# Matching a Nanobody Loop to a Mixed Surface on a FecR Domain

The target is a FecR domain-containing protein from Sphingomonadaceae, possibly one domain of a longer chain. Its binding site poses a mixed chemical problem. A strand running through Arg35, Ile36 and Gly37 offers backbone hydrogen bonds. Beside it lies a nonpolar surface that includes Leu51, Ala55 and Tyr56, with charged Asp5, Arg50 and Asp54 close by. A binder must satisfy the strand, cover the nonpolar surface and respect the charges. Every structure and outcome here is computed, and none has been tested at the bench.

Target sequence: MLSFDQAKLADVAAEFNRYNDHKLVIADSNAAAIRIGGTFQASNVQVFARLLRDAYGLRIDRMGDEVTISS

The binder is a nanobody, numbered sequentially along the chain shown rather than by an antibody scheme.

Starting binder sequence: QVQLQESGGGLVQPGGSLRLSCAASGRTFSVALEGWFRQAPGKGREFVASISGSSGSTDYTDSVKGRFTISRDNAKNTMYLQMNNLKPEDTATYYCARFGLLPGGEPQGLSVHWGQGTQVTVSS

Predicted starting complex, target first:
Amino acid sequence: MLSFDQAKLADVAAEFNRYNDHKLVIADSNAAAIRIGGTFQASNVQVFARLLRDAYGLRIDRMGDEVTISS
Amino acid sequence: QVQLQESGGGLVQPGGSLRLSCAASGRTFSVALEGWFRQAPGKGREFVASISGSSGSTDYTDSVKGRFTISRDNAKNTMYLQMNNLKPEDTATYYCARFGLLPGGEPQGLSVHWGQGTQVTVSS
């Protein structure tokens, strides 16, 4: 489990990328600045990406091994 | 700090029904989304159902559509998952989650809180 306390999404993505074959790419500065709090399964980046889409309205685009997140 | 507590899990025969509850307590923020997730042994946590905090719109994973219903009682600050026609494949630990938008800041922050989980076992 990863735990974040108001960490910027760019830093959260970097942490997930240490544990997952599918890599998160934060595509714009507004998305990168979103602060994230809470705990997440380190190995399940797909659940994390879905939550960003459904809870915050971010766009999630999957291209091969990359998951691109944009506002 | 919000705390989430699931209840209502148990052992049930195939075709049976259970109703899960997720009671929230403590200081809360604006709720963006609430949902249920499940995890079977040896698998990652998967999405089951969600309900929007603003619109009340619901979403379900395909395998539970028509069998499960998510709802919320705002007066009780409690979310429910009605599970009908249960199948052995539904066996898992079920977690509720709440996703809040933090006040202040630009852009707004997102917080996630999870319950401790309740076991659902569907077996003859």
């Amino acid at each position: 489990m990863l735990s974040f306390d108001q960490a910027k999404l760019a830093d959260v993505a970097a942490e997930f990328n240490r544990y997952n074959d599918h890599k998160l790419v934060i595509a714009d500065s507004n998305a990168a600045a979103i602060r994230i709090g809470g705990t997440f399964q380190a190995s399940n980046v797909q659940v994390f990406a879905r939550l960003l889409r459904d809870a915050y309205g971010l766009r999630i685009d999957r291209m091969g091994d990359e998951v691109t997140i944009s506002s | 700090q919000v705390q989430l507590q699931e209840s209502g899990g148990g052992l049930v025969q195939p075709g049976g029904s259970l109703r899960l509850s997720c009671a929230a307590s403590g200081r809360t923020f604006s709720v963006a989304l609430e949902g249920w997730f499940r995890q079977a042994p040896g698998k990652g946590r998967e999405f089951v159902a969600s309900i929007s905090g603003s619109s009340g719109s619901t979403d379900y994973t395909d395998s539970v559509k028509g069998r499960f219903t998510i709802s919320r009682d705002n007066a009780k600050n409690t979310m429910y998952l009605q599970m009908n026609n249960l199948k052995p494949e539904d066996t898992a630990t079920y977690y509720c989650a709440r996703f809040g938008l933090l006040p202040g800041g630009e852009p707004q922050g997102l917080s996630v809180h999870w319950g401790q989980g309740t076991q659902v076992t569907v077996s003859s």

In this first template, binder Leu110 and Val112 pair with the target strand through their backbones, binder Phe99 and Leu101 cover nonpolar surface, and binder Asp59 forms a salt bridge with target Arg50.

## 1. p.Pro107Arg

With p.Pro107Arg, the binder is predicted to bind the target less tightly, so the template stays. Pro107, in the CDR3 loop, rests against target Ala33 and Ile34. The model gives no reliable placement for the arginine. A likely cost is replacing a compact nonpolar side chain with a long charged one beside nonpolar residues.

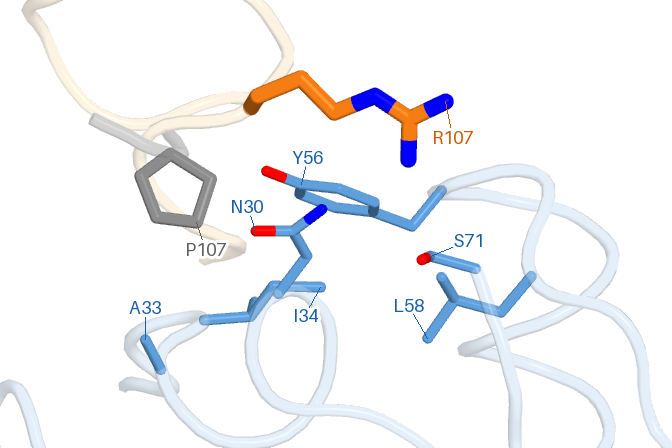
p.Pro107Arg, with the old side chain in gray, the new one in orange and target residues including Ala33, Ile34 and Tyr56 in blue. Each close-up shows one of several predicted models, with close polar atoms joined by dashes; the text counts only contacts that most of the models share.

## 2. p.Leu102Asn + p.Val112Thr

Predicted binding by the p.Leu102Asn + p.Val112Thr variant trails that of the template, which is kept. Both positions are in CDR3. Leu102 only grazes target Gln6, whereas Val112 pairs with the Gly37 backbone and covers Phe40. No dependable pose shows what replaces these contacts. Added polarity against Phe40 may hurt, but the two effects cannot be separated.

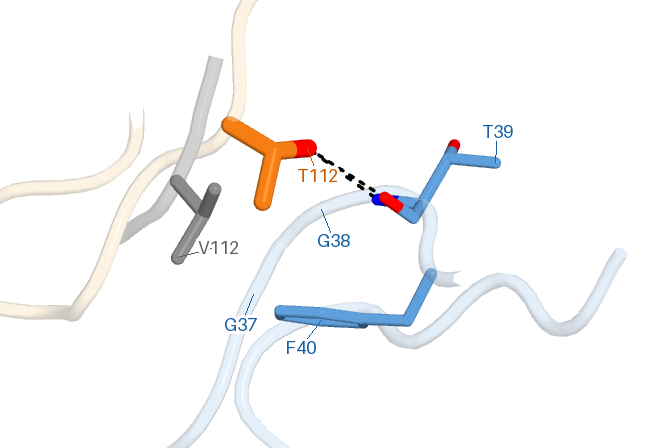
The p.Val112Thr substitution near target Gly37, Gly38, Thr39 and Phe40.

## 3. p.Pro107Tyr + p.Leu110Asp

Entry for the p.Pro107Tyr + p.Leu110Asp variant of this binder. Predicted verdict: severely impaired binder. The template is unchanged. Pro107 touches target Ala33 and Ile34. Leu110 shares backbone hydrogen bonds with Arg35 and Gly37 while its side chain covers Ile36 and Tyr56. The variant's pose is unreliable. Putting a negative charge among those nonpolar contacts is a plausible problem, though the tyrosine may contribute.

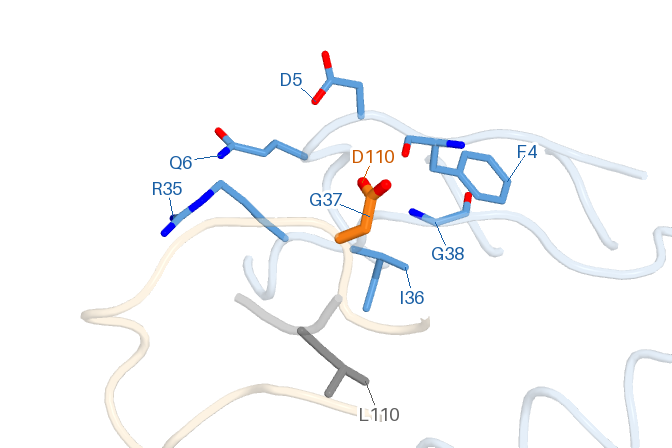
The p.Leu110Asp substitution, laid onto the earlier design's pose, near target Arg35, Ile36 and Gly37.

## 4. p.Glu106Asp

What p.Glu106Asp does, basically, is reduce predicted binding, and the template stands. In CDR3, Glu106 makes only slight contact with target Arg35. Aspartate keeps the negative charge but is shorter, so it may reach the arginine less well. Without a trustworthy pose, that remains a guess.

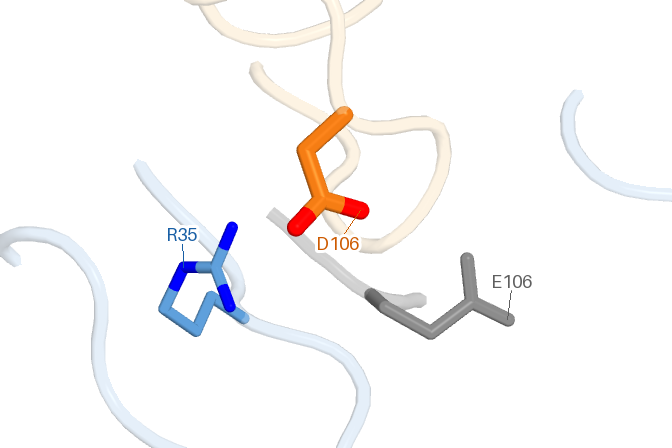
p.Glu106Asp, laid onto the earlier design's pose, near target Arg35.

## 5. p.Leu101Arg

With p.Leu101Arg, the binder is predicted to bind the target far less tightly, so leucine remains in the template. Leu101, also in CDR3, lies against target Tyr56. The arginine has no well-defined placement. In this template, the likely loss is a nonpolar contact with the tyrosine ring.

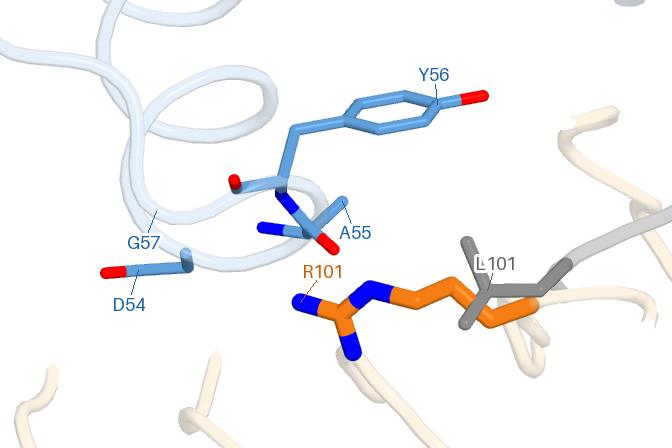
p.Leu101Arg near target Asp54, Ala55, Tyr56 and Gly57.

## 6. p.Gly109Tyr

Predicted binding by the p.Gly109Tyr variant trails that of the template, which does not change. Gly109 sits in CDR3 and lightly touches target Arg35. The model cannot place the tyrosine with confidence. Its bulk, where there was no side chain, may be hard to accommodate.

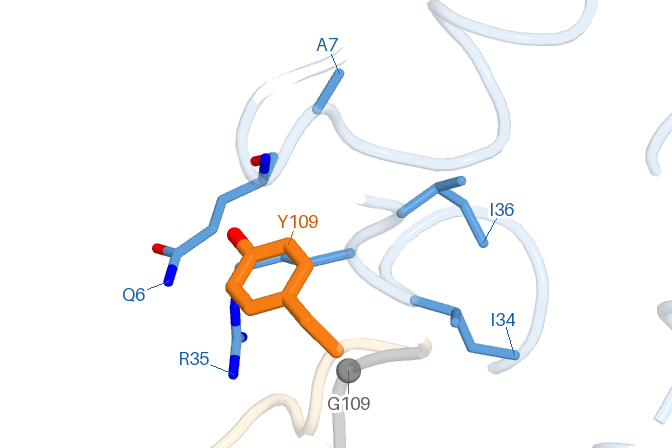
p.Gly109Tyr, laid onto the earlier design's pose, near target Gln6, Ile34, Arg35 and Ile36.

## 7. p.Ser111Arg

Entry for the p.Ser111Arg variant of this binder. Predicted verdict: greatly improved binder. Arg111 is carried forward in a new template. Ser111, between the two strand-pairing residues of CDR3, scarcely meets target Gly37; arginine makes a fuller contact there. The longer side chain probably covers more of the target surface.

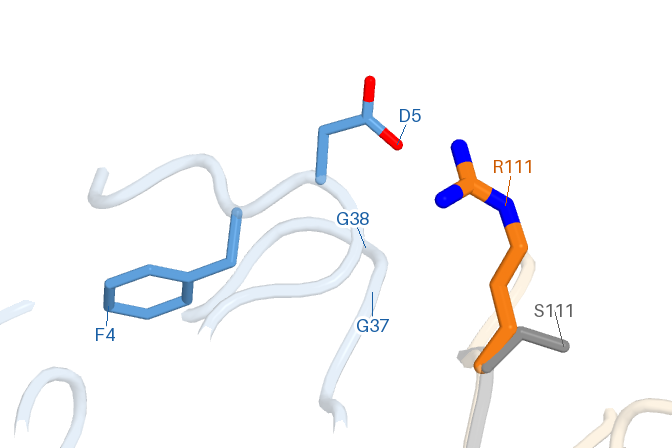
p.Ser111Arg near target Phe4, Asp5, Gly37 and Gly38.

## 8. p.Leu101Arg

What p.Leu101Arg does, basically, is sharply reduce predicted binding, even with Arg111 present. The template keeps Leu101, which still covers target Tyr56. The arginine again lacks a reliable pose, and loss of nonpolar contact remains the simplest inference.

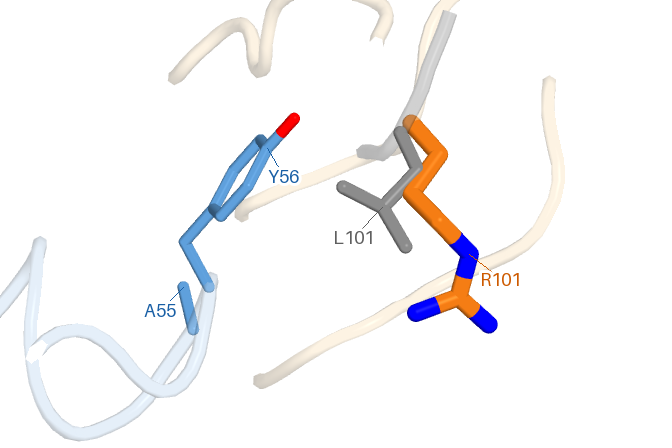
p.Leu101Arg in the Arg111 template, laid onto the earlier design's pose, near target Ala55 and Tyr56.

## 9. p.Gln108Arg + p.Leu110Ile

With p.Gln108Arg + p.Leu110Ile, the binder is predicted to bind the target less tightly, so neither substitution is kept. Residue 108 retains its backbone hydrogen bond to target Tyr56, and residue 110 keeps its strand pairing with Arg35 and Gly37. However, Ile110 exchanges contacts with Ile36 and Ala55 for one with Leu51. Elsewhere, binder Leu33 leaves Asp54 and Ala55 for Leu51, and binder Gln39 loses its hydrogen bond to target Gln41. These losses may outweigh the gains, but the pair leaves the cause unresolved.

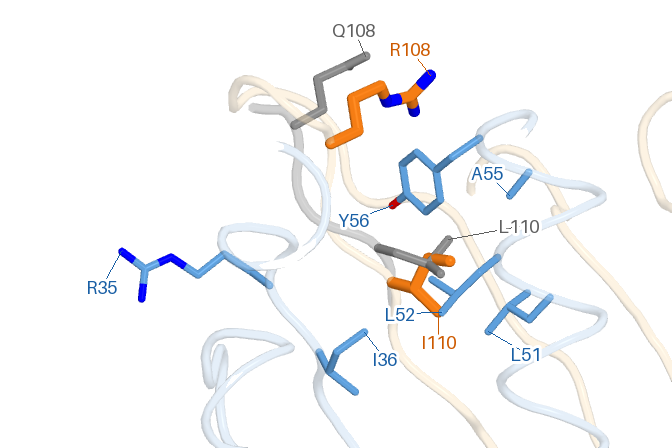
p.Gln108Arg + p.Leu110Ile near target Arg35, Ile36, Leu51, Ala55 and Tyr56.

## 10. p.Pro107Arg

Predicted binding by the p.Pro107Arg variant trails that of the template by a wide margin. Proline stays, touching target Ala33 and Ile34 as before. The arginine's position is again uncertain. As in the first template, a charged side chain seems a poor substitute beside these nonpolar residues.

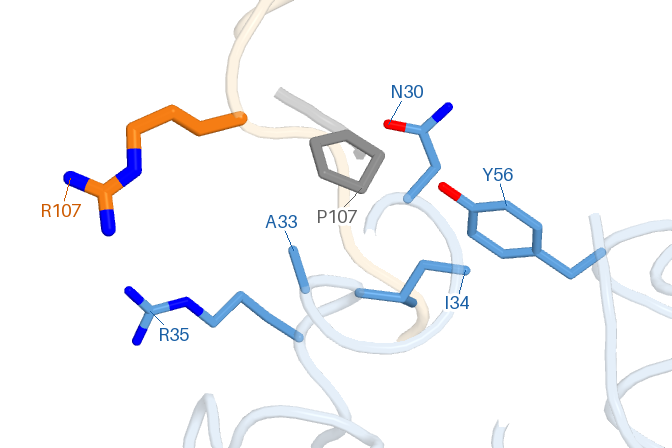
p.Pro107Arg in the Arg111 template, laid onto the earlier design's pose, near target Ala33, Ile34 and Arg35.

## 11. p.Phe99Val + p.Leu110Ile

Entry for the p.Phe99Val + p.Leu110Ile variant of this binder. Predicted verdict: improved binder. Both substitutions enter the template. In CDR3, Val99 keeps Phe99's contact with target Ala55 but gives up Leu51, which binder Val112 now covers. Ile110 preserves the strand pairing and the contacts with Ile36 and Tyr56. Binder Trp114 gains Val47, while Leu101 lets go of Tyr56. A smaller residue 99 may allow this repacking, but the pair cannot show which substitution helps.

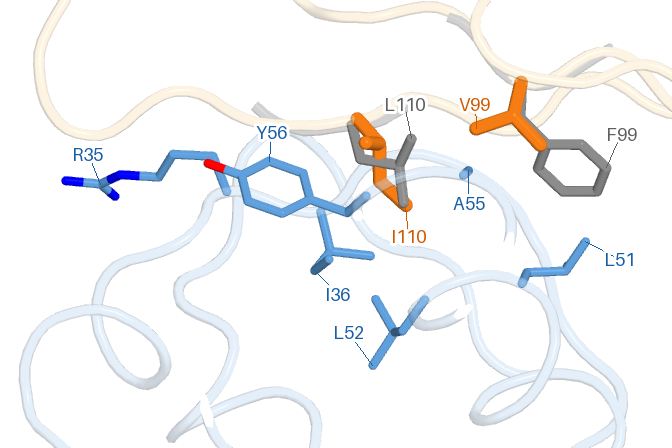
p.Phe99Val + p.Leu110Ile near target Arg35, Ile36, Leu51, Ala55 and Tyr56.

## 12. p.Arg111Trp

What p.Arg111Trp does, basically, is sharply reduce predicted binding, so Arg111 stays. In this template, the arginine forms a salt bridge with target Asp5 and covers Gly37. Tryptophan covers Asp5, Gln6 and Gly37, but it has no charge to pair with the aspartate, which is a likely cost. Contacts from binder Ala32 and Leu33 to Ala55, and from Pro107 to Ala33, also disappear.

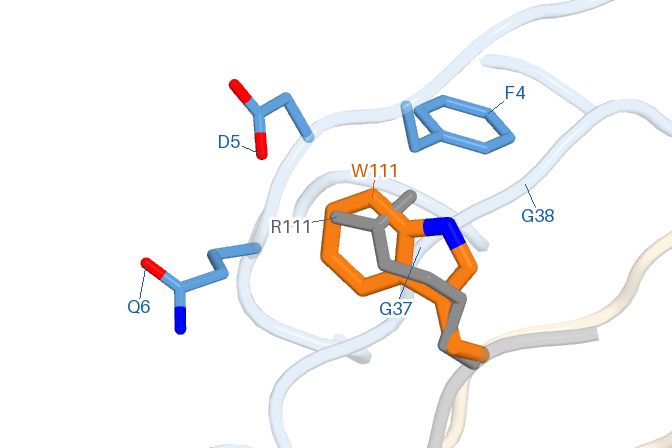
p.Arg111Trp near target Phe4, Asp5, Gln6, Gly37 and Gly38.

## 13. p.Gly109Ala

With p.Gly109Ala, the binder is predicted to bind the target less tightly, and glycine is retained. The glycine lightly touches target Ile34, Arg35 and Tyr56. Alanine makes firmer contact with Arg35, and binder Leu101 regains Tyr56. These gains do not explain the poorer prediction.

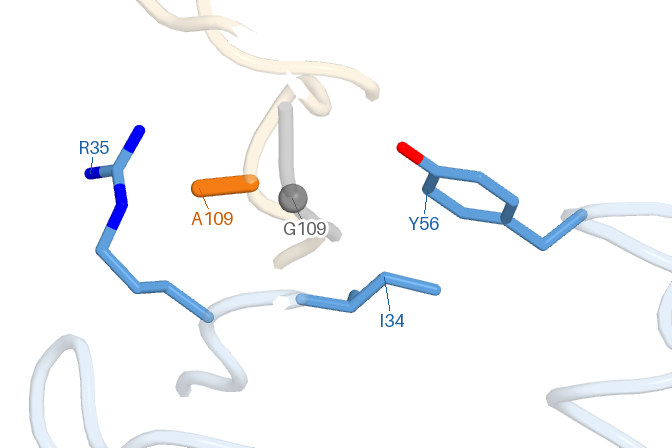
p.Gly109Ala near target Ile34, Arg35 and Tyr56.

## 14. p.Val112Asn

Predicted binding by the p.Val112Asn variant falls far behind that of the template, so valine stays. Val112 pairs with the Gly37 backbone and covers target Phe40 and Leu51. Asparagine keeps the pairing and Phe40, and its side chain adds a hydrogen bond to the Thr39 backbone, but Leu51 is lost. So are binder Gln39's hydrogen bond to Gln41 and Trp114's contact with Val47. The new polar contact apparently does not repay the lost ones.

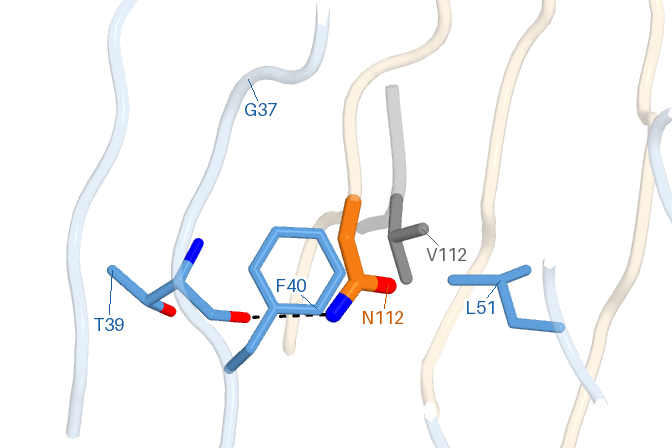
p.Val112Asn near target Gly37, Thr39, Phe40 and Leu51.

## 15. p.Val112His

Entry for the p.Val112His variant of this binder. Predicted verdict: severely impaired binder. The template again keeps Val112 and its contacts with target Gly37, Phe40 and Leu51. No firm pose is available for histidine, but its larger, more polar ring may suit the nonpolar surroundings poorly.

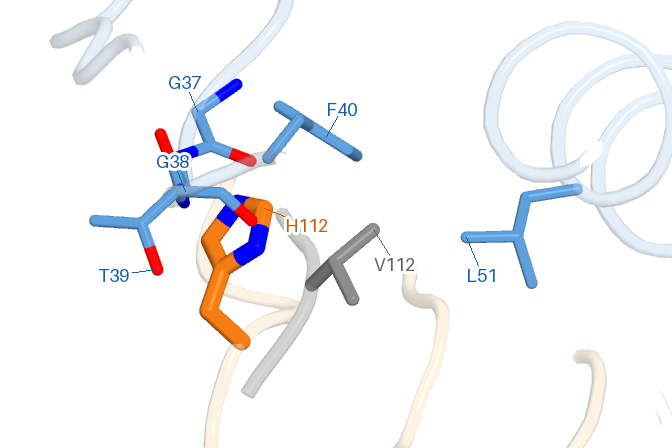
p.Val112His, laid onto the earlier design's pose, near target Gly37, Thr39, Phe40 and Leu51.

## 16. p.Leu101Arg

What p.Leu101Arg does, basically, is boost predicted binding in this template, and Arg101 is carried forward. Leu101 now makes only marginal contact with target Ala55 and Tyr56, so there is less nonpolar contact to lose than in the earlier tests. Arginine itself merely grazes Ala55, and the contacts do not reveal the source of the gain.

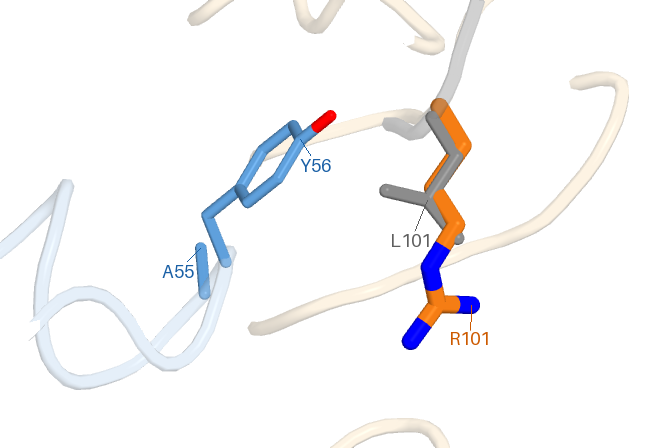
p.Leu101Arg in the Val99 and Ile110 template, near target Ala55 and Tyr56.

## 17. p.Val112Gln

With p.Val112Gln, the binder is predicted to bind the target far less tightly, so Val112 remains. Glutamine keeps the backbone pairing with Gly37 and the contact with Phe40, but loses Leu51. The whole pose shifts: binder Leu33 trades Asp54 and Ala55 for Leu51, Phe47 takes up Val47 as Phe37 leaves it, and Ser50 gains a hydrogen bond to target Arg50. Loss of the nonpolar fit around residue 112 is a reasonable inference.

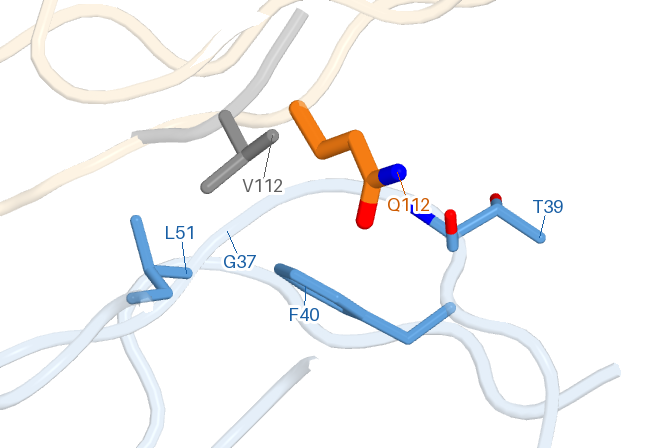
p.Val112Gln near target Gly37, Thr39, Phe40 and Leu51.

## 18. p.Arg101Tyr

Predicted binding by the p.Arg101Tyr variant trails that of the template, which retains Arg101. Tyrosine's side chain forms a hydrogen bond to the backbone of target Ala55, where arginine has only slight contact, and binder Leu102 gains Gln6. The listed contacts therefore do not account for the decline.

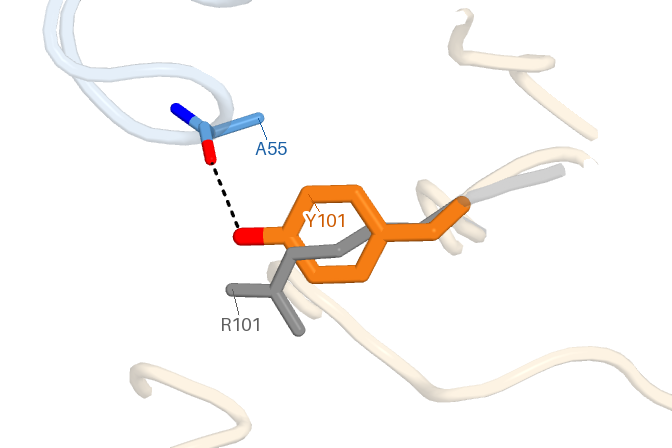
p.Arg101Tyr near target Ala55.

## 19. p.Gly109Leu

Entry for the p.Gly109Leu variant of this binder. Predicted verdict: severely impaired binder. Gly109 stays. Leucine covers target Gln6 and Arg35, while binder Gln108 gains backbone pairing with Arg35 and Ile110 reaches Ile34. In exchange, Gly104 loses its backbone hydrogen bond to Arg35, and Pro107 loses Ile34. The added bulk may disturb the loop's fit.

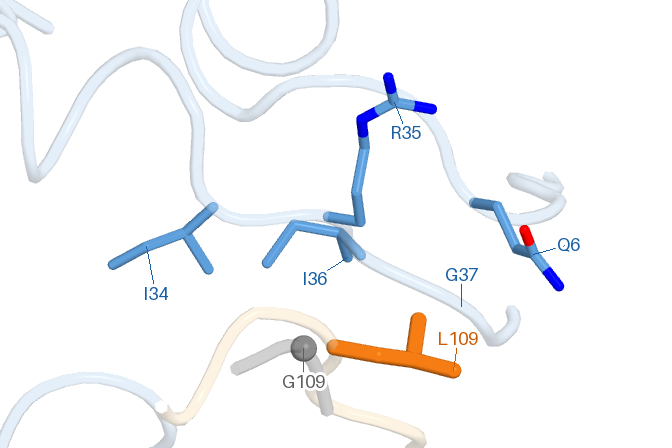
p.Gly109Leu near target Gln6, Ile34, Arg35, Ile36 and Gly37.

## The final design

The best design carries p.Phe99Val, p.Leu101Arg, p.Leu110Ile and p.Ser111Arg, and is predicted to bind far better than the starting binder.

Final binder sequence: QVQLQESGGGLVQPGGSLRLSCAASGRTFSVALEGWFRQAPGKGREFVASISGSSGSTDYTDSVKGRFTISRDNAKNTMYLQMNNLKPEDTATYYCARVGRLPGGEPQGIRVHWGQGTQVTVSS

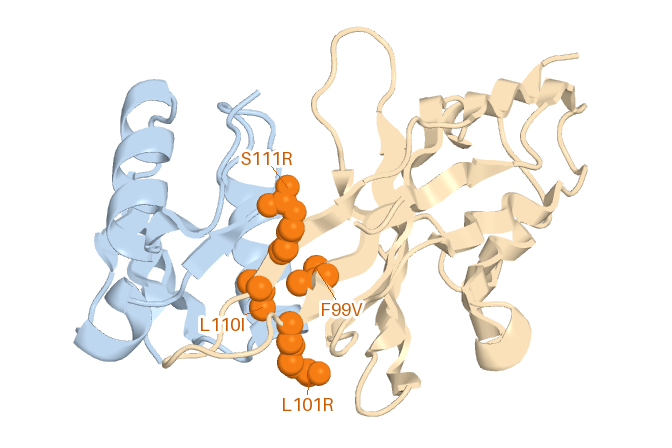
The whole final complex, with the target in pale blue, the binder in pale orange and the side chains that differ from the start as orange spheres.

## What this target wants from a binder

The predictions favor a CDR3 that pairs its backbone with Arg35 and Gly37 while presenting nonpolar side chains to the neighboring surface. Position 112 favors valine: asparagine, histidine and glutamine each fare much worse alone, and threonine also loses ground, though only alongside another change. Position 110 suits a nonpolar residue. Isoleucine appears in both a better and a worse pair, so its own effect is unsettled; aspartate appears only in a much worse pair.

Position 111 favors arginine over serine or tryptophan, perhaps through reach and a possible charge interaction with Asp5. Position 107 favors compact proline over arginine, and position 109 favors glycine over alanine, leucine or tyrosine. At position 106, glutamate is preferred to aspartate. Valine at 99 is supported only together with Ile110.

Position 101 teaches caution: arginine is unfavorable while leucine covers Tyr56, yet favorable once that contact has faded. The advice, then, is to protect the strand pairing and nonpolar fit, avoid bulk at 109 and polar replacements at 112, and retest a substitution when its surroundings change. An extra contact alone does not guarantee a better prediction.